# Designing a minibinder for an alanine-rich helical surface

A lone phenylalanine stands among the alanines of this helical site, with glutamates, glutamines and an arginine nearby. The site belongs to a stress-response A/B barrel domain-containing protein from Actinomycetes, and facing it is an 81-residue minibinder. Every structure and binding outcome here is a computational estimate, and none has been measured.

Target sequence: MIFHINRLTPKANLGDEQVEACLDLLREVGETCPAVKSYVVGPHPVEGFAYGAVFVIEDLDGYYEYLNHPAHLRLELEGIGLLARFEAFDLTDSDDPEIKAKIEQVQARHFAEHPEIAALVAQAASFTRPGGEG

Starting binder: GKKFDEDDLGGISEKQQEKIVEFLEEHPELKKKYLPFYYVFKYGPDIDEEIRKKVAKDFLSELKKNHPEEFKKLVKYLNED

The predicted pose of the binder on its target:
């Protein structure tokens, strides 16, 4: 299993309906992507983020399907610009000693196939980087 | 070694892509900003060469536009040996 975890804070100028629409982009991935076995989207009251999400994915093939699913592409294309802060990381119960490198290779392929998303991430970091967020 | 051509940003060799990885690893704030590009160069050598060259062109164009002093340092590094 791969547990893909997102932590995010929407931009301060967004109203409640716009914030809910942002969270609905995450929920649509969980509702529509067959590779997502279960998901949680909700408040993240600790560690300086407003919201969090967990997507439960069975394996690397499912992870690639998740990244390239139309709902996930929409989340990236429409959602990245709405965030003041964003972090993602993976937890796994895999016993493969190369699992981290294999996850990174799947992510590399995703960005190579979608350079417009890579550019949006860089532009968002430049636009939302008044203090050098980690 | 091969000379990097600033007029053909997508003409970057596999060896020069490795130098981009080394440069980003030595500049943590740039690495963080350009992490998707770093992933392609670091973890994607089996990706189609034309795709990698297009990604390299996009990265170098963005770096030149937004971080011109770092771009100059990178070009100098790419042209060493």

At the outset, the binder's helix 2 lies across the site, with Pro36 and Val40 against the target's Phe111, while the following loop and helix 3 add further contacts. Each variant is made from the running best and compared with it.

## Helix 2 and the loop that follows

What happens with p.Tyr43Ser/p.Ile47Met, one swap in helix 2 and one in the loop? Computed binding goes down sharply. In the starting design, Tyr43 rests against the target's Glu104 and Gln105, and Ile47 against its Ala108, Arg109 and Ala112. The variant cannot be placed reliably on the target. Serine gives up a broad ring and methionine trades a branched chain for a flexible one, so either could be responsible.

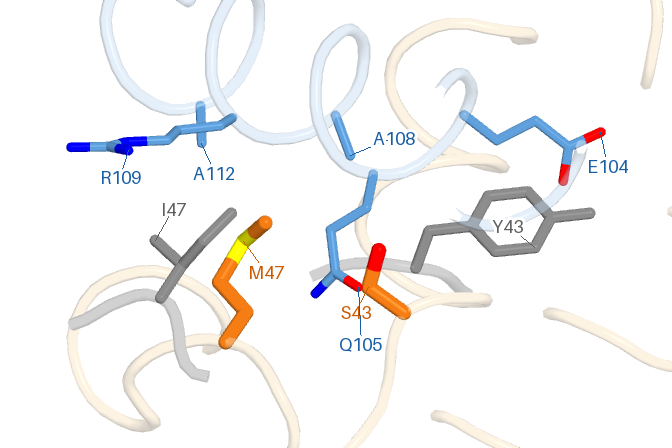
The swaps p.Tyr43Ser/p.Ile47Met, with old side chains gray, new ones orange, and target residues Glu104, Gln105, Ala108, Arg109 and Ala112 blue. Only one of the repeated predictions is pictured each time, with dashes for its possible hydrogen bonds; a bond that most other predictions lack is treated as absent in the text.

How does p.Ile47Leu fare on its own? It is predicted to be harmful. Where isoleucine lies on the target's Ala108, Arg109 and Ala112, leucine yields no dependable model of the complex. The two are isomers, which suggests that the position of the branch matters, either for packing or for the shape of the loop.

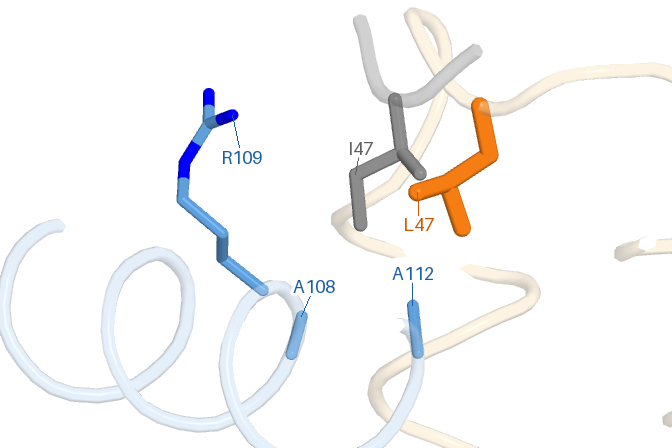
The swap p.Ile47Leu beside target residues Ala108, Arg109 and Ala112.

What about p.Lys33Val/p.Gly44Arg, in helix 2 and just beyond it? Computed binding goes far down, and the binder's placement becomes uncertain. Lys33 originally reaches the target's Ala122 and Ala125, while Gly44 only grazes its Ala108. Valine may be too short, or arginine may sit poorly near the target's positive Arg109, but the pair does not separate these possibilities.

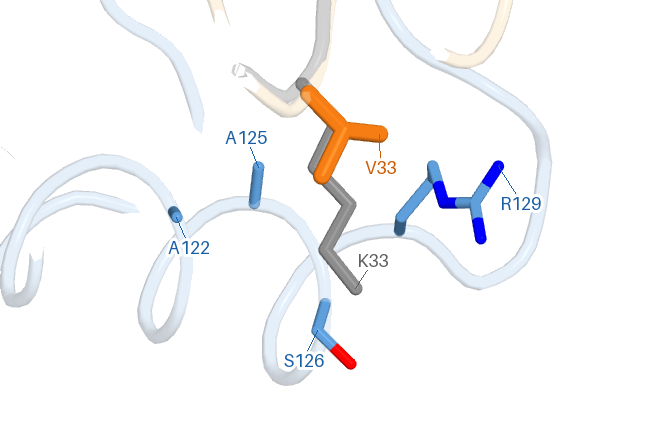
The swap p.Lys33Val, laid onto the earlier design's pose, with target residues Ala122, Ala125, Ser126 and Arg129.

## Around the target's Pro115

What does p.Asp58Asn, turning an acid into an amide in helix 3, do? Computed binding goes down. Asp58 only brushes the target's Pro115, and the asparagine variant has no trustworthy bound arrangement. So faint a contact does not explain the loss.

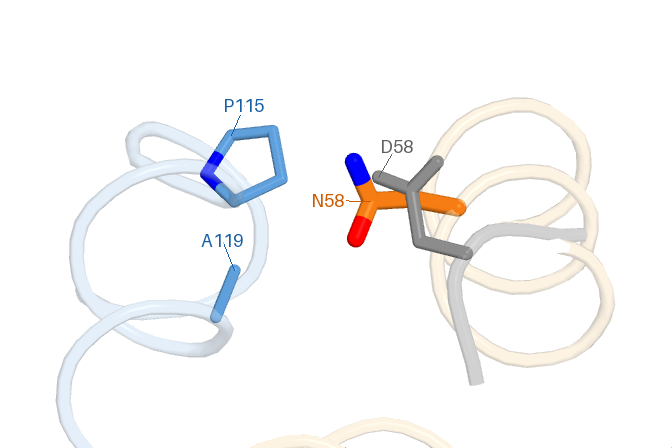
The swap p.Asp58Asn near target residues Pro115 and Ala119.

And if helix 2 receives p.Pro36Arg? The swap is predicted to be very harmful. Pro36 nestles against the target's Phe111, Ala118 and Val121, a nonpolar patch suited to its compact ring. With arginine, no convincing complex emerges, probably because a long, charged side chain finds neither room nor a charge partner there.

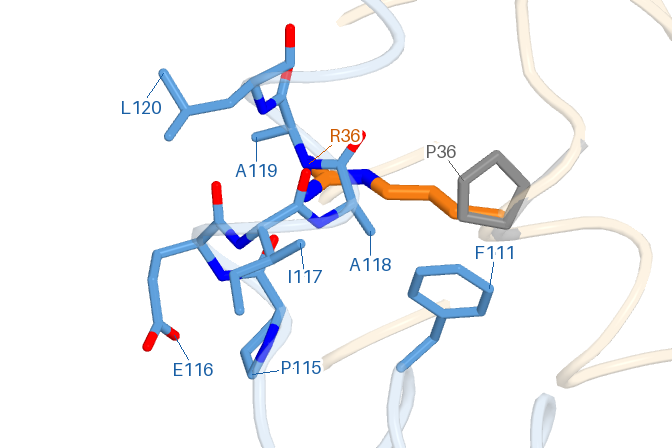
The swap p.Pro36Arg, overlaid on the earlier pose, with target residues including Phe111, Pro115 and Ala118.

Where does p.Lys32Thr/p.Lys54Phe, replacing lysines in helices 2 and 3, take the design? Far down in computed binding. Lys32 skims the target's Gly132 and Gly134, Lys54 skims its Pro115, and the variant's contacts cannot be assigned. These marginal contacts offer little explanation, although the lost charges or threonine's weaker preference for helices might affect the binder itself.

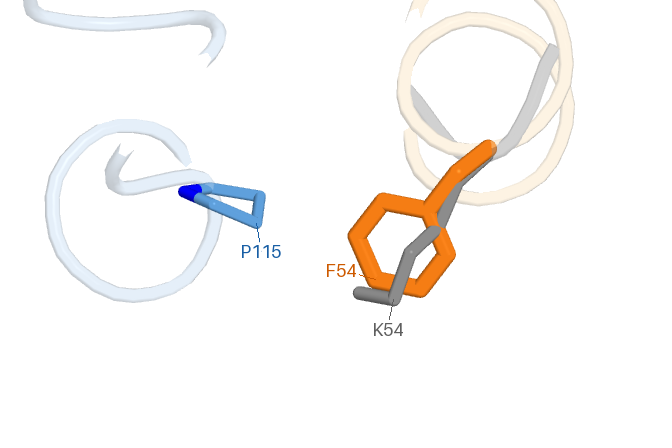
The swap p.Lys54Phe, superimposed on the earlier pose, next to the target's Pro115.

What should we expect from p.Asp58Val/p.Glu62Leu, which makes two acids in helix 3 nonpolar? Computed binding goes up, and this variant replaces the starting design as the running best. Glu62 hardly reaches the target's Gln123, whereas Leu62 settles onto its Ala119. Val58 stays peripheral, lightly touching the target's Ala119 as well as Pro115.

Elsewhere, the binder's Lys33 gains a hydrogen bond to the backbone of target Ala122 and leaves Ala125, while the binder's Ile47 comes off target Arg109. Covering an alanine's methyl group with hydrocarbon is a plausible source of the gain, though neither swap can claim it alone.

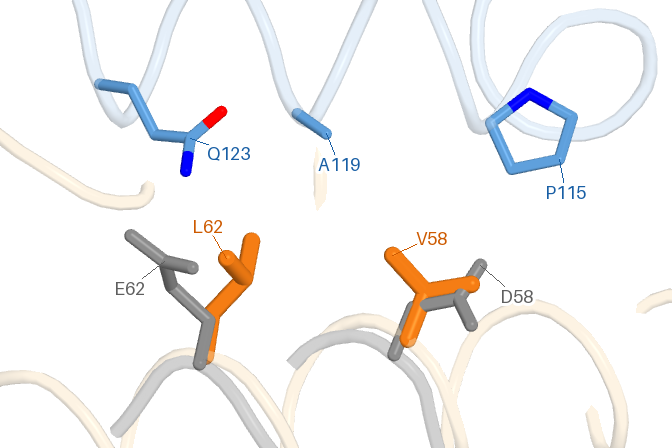
The swaps p.Asp58Val/p.Glu62Leu facing target residues Pro115, Ala119 and Gln123.

## Opposite the target's Ala112

How does helix 3 respond to p.Ile51Gln? Computed binding goes up by a large margin, and the swap joins Val58 and Leu62 in the running best. Both isoleucine and glutamine lie against the target's Ala112, so the contacts do not account for the gain. Perhaps glutamine's methylene groups preserve the packing while its amide better suits a partly exposed position.

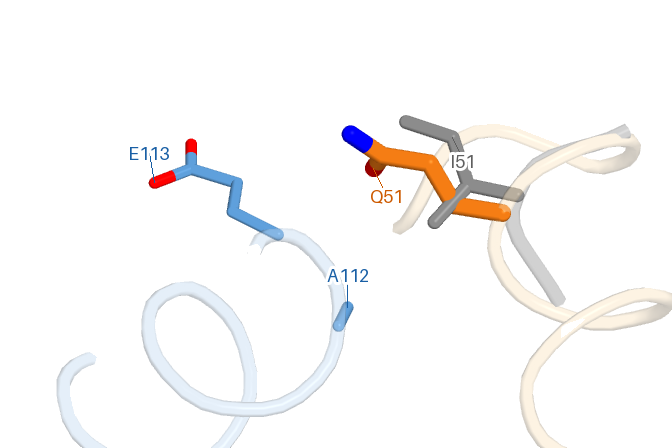
The swap p.Ile51Gln with target residues Ala112 and Glu113.

What if the same position takes a ring, with p.Gln51Phe? This is predicted to be strongly harmful, so Gln51 stays. Phenylalanine keeps the contact with the target's Ala112 and extends to its Glu113, but the binder's Lys33 loses its backbone hydrogen bond and Leu62 loses a contact it now has with target Gln123. A rigid, nonpolar ring beside a glutamate may fit poorly and shift the binder, even though it touches more of the target locally.

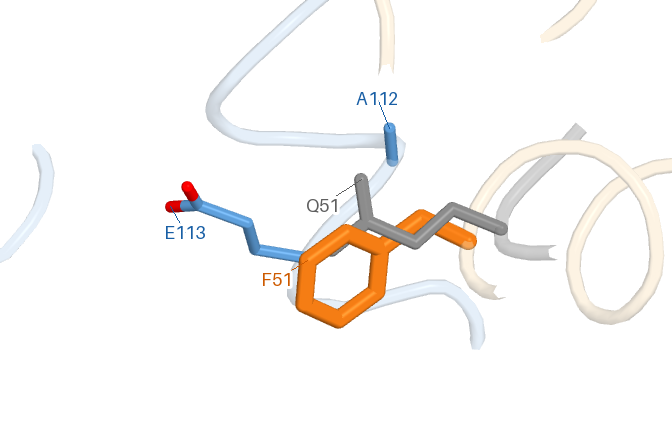
The swap p.Gln51Phe alongside target residues Ala112 and Glu113.

## The aromatic face of helix 2 and its flanks

What comes of adding a hydroxyl through p.Phe37Tyr? Computed binding goes steeply down. Phe37 sits on the target's Ala118 and Ala119, while the tyrosine variant finds no credible placement. Alanine side chains offer no hydrogen-bond partner, so the hydroxyl may be crowded or cut off from water without compensation.

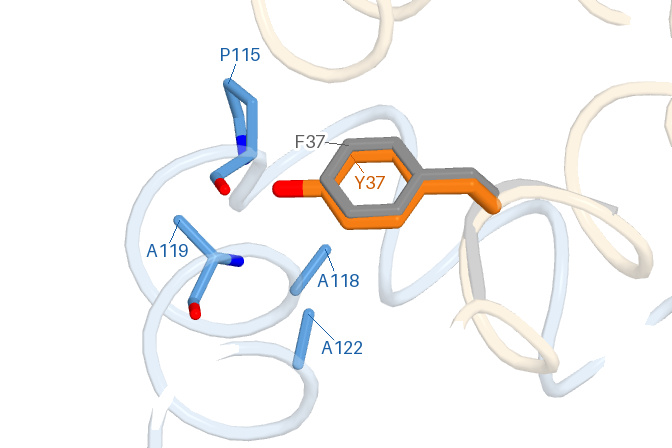
The swap p.Phe37Tyr, laid onto the earlier pose, among target residues Pro115, Ala118, Ala119 and Ala122.

How about p.Lys42Arg/p.Val58Met, in helices 2 and 3? Together they are predicted to be very harmful. Lys42 forms a salt bridge with the target's Glu104, but Arg42 holds no lasting contact despite carrying the same charge. Met58 presses on the target's Pro115 and Ala119, which valine only brushes. The lost bridge, the added bulk or both could lie behind the drop.

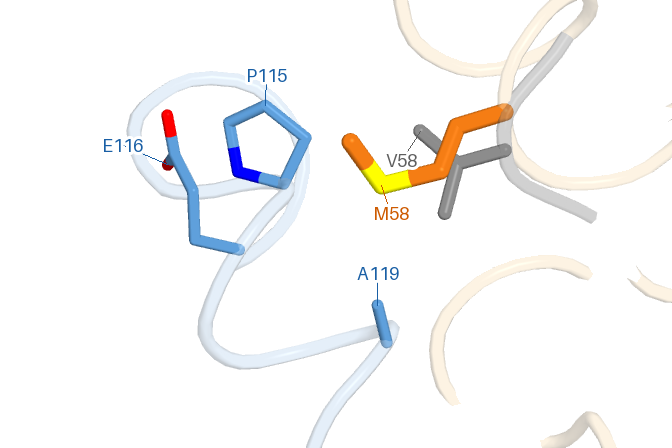
The swap p.Val58Met near target residues Pro115, Glu116 and Ala119.

What follows from removing a hydroxyl with p.Tyr39Phe? Computed binding stays about level, and the running best keeps its tyrosine. Either ring lies along the target's Glu104, Gln107 and Ala108, and in this variant the binder's Ile47 also regains contact with target Arg109. The hydroxyl appears to contribute little here.

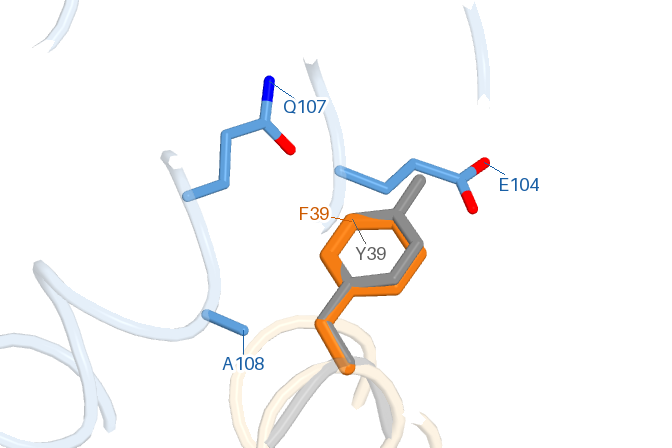
The swap p.Tyr39Phe against target residues Glu104, Gln107 and Ala108.

## The rim and the outer helices

What is the effect of two loop swaps, p.Ser13Thr/p.Gly44Glu? They are predicted to be harmless, with no real gain, and are not carried forward. Position 13 has no stable contact before or after. Gly44 has none in the running best either, whereas Glu44 forms a salt bridge with the target's Arg109.

Meanwhile, the binder's Lys42 loses its bridge to target Glu104, and the binder's Ile47 lifts off target Ala108 and Ala112. The new attraction may simply offset those losses.

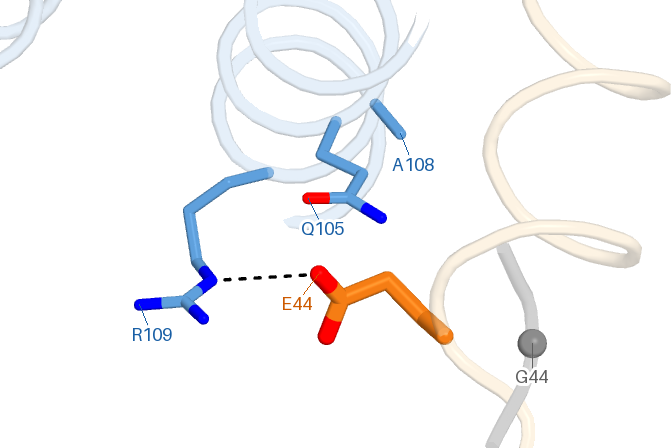
The swap p.Gly44Glu with target residues Gln105, Ala108 and Arg109.

And p.Glu26Asn/p.Val75Ala, in helices 1 and 4? Computed binding is essentially unchanged, so the running best stands. Neither position engages the target consistently, with old or new side chains. The hydrogen bond from the binder's Lys33 to target Ala122 disappears, which suggests that this bond is dispensable.

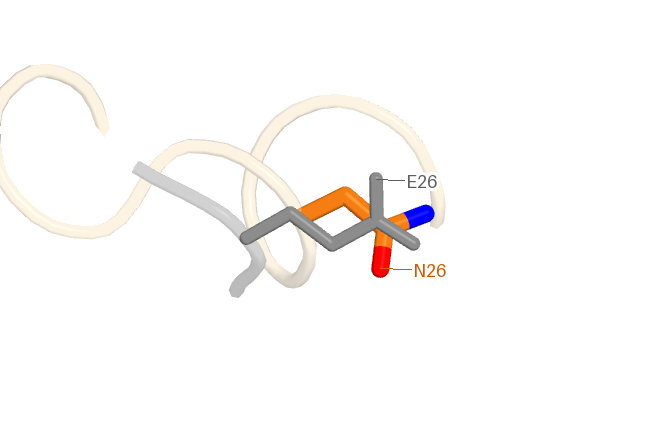
The swap p.Glu26Asn, with no target residue close enough to be drawn.

What happens when p.Tyr39Lys exchanges a helix 2 ring for a charge? The swap is predicted to be harmless but no improvement, and it is left behind. In place of tyrosine's packing on the target's Glu104, Gln107 and Ala108, lysine makes a salt bridge to Glu104 and a hydrogen bond to Gln107.

The binder's Lys42 and Tyr43 lose their polar links to that same glutamate, and Lys33 loses its bond to target Ala122. Lys39 seems to take over a partner that its neighbours already serve, which could explain the even exchange.

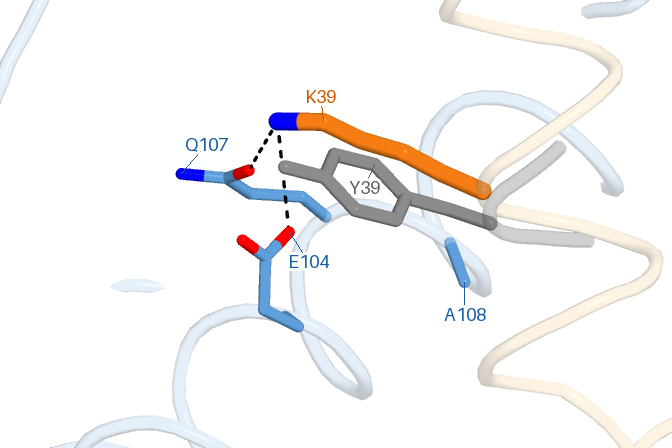
The swap p.Tyr39Lys beside target residues Glu104, Gln107 and Ala108.

How do tyrosines in the loop and helix 3, p.Ile47Tyr/p.Leu62Tyr, work out? Computed binding goes down a long way, and neither is kept. Tyr47 retains isoleucine's contact with the target's Ala112 but gives up Ala108. Tyr62 lies on the target's Ala119 and Gln123, as leucine does, and adds a hydrogen bond to Gln123.

The binder's Val58 also closes onto target Pro115, while Lys42 parts from target Glu104. Earlier losses make position 47 a reasonable suspect, but the two swaps are not tested separately.

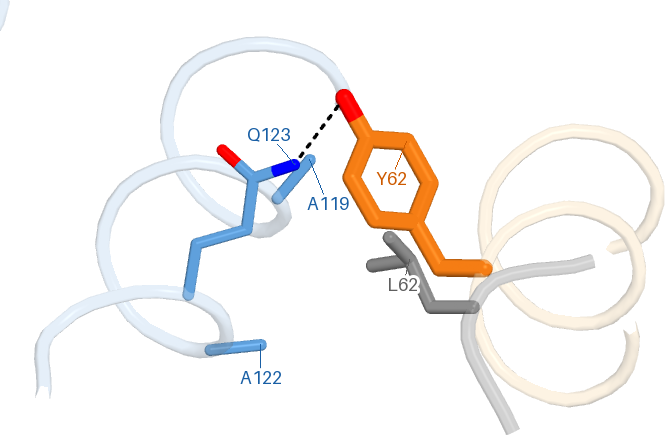
The swap p.Leu62Tyr with target residues Ala119, Ala122 and Gln123.

## The whole interface

The overall best design carries p.Ile51Gln/p.Asp58Val/p.Glu62Leu. Its computed binding is far above that of the start, and its interface is predicted with confidence.

Final binder: GKKFDEDDLGGISEKQQEKIVEFLEEHPELKKKYLPFYYVFKYGPDIDEEQRKKVAKVFLSLLKKNHPEEFKKLVKYLNED

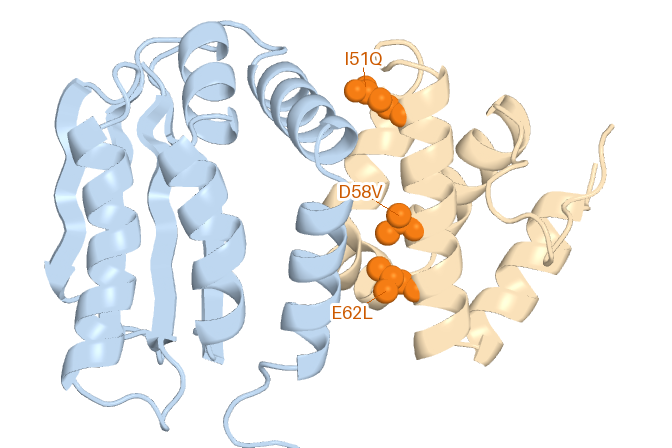
The whole final complex, with the target pale blue, the binder pale orange, and side chains that differ from the start as orange spheres.

So what does this target want? The predictions favor a closely fitted nonpolar centre. The binder's Pro36, Phe37 and Val40 cover the target's Phe111 and nearby alanines, supported by Tyr34 on target Ala122 and by Ile47 and Val55 on target Ala112. On helix 3, they favor glutamine over isoleucine or phenylalanine at position 51, and the nonpolar pair Val58 and Leu62 over the original acids.

At the polar end, the binder's Lys42 and Tyr43 engage target Glu104, and the binder's Asp46 hydrogen-bonds to target Gln105. There is some freedom here: binder position 39 accepts tyrosine, phenylalanine or lysine, although new salt bridges that come at the expense of existing contacts bring no predicted gain.

The predictions argue against a long, charged side chain at binder position 36, a ring hydroxyl at 37, leucine at 47, phenylalanine at 51 and asparagine at 58. Less certainly, since it comes from a paired swap, they discourage shrinking Tyr43. Overall, they favor preserving the shapes that cover the target's alanines and keeping polar groups toward the edges.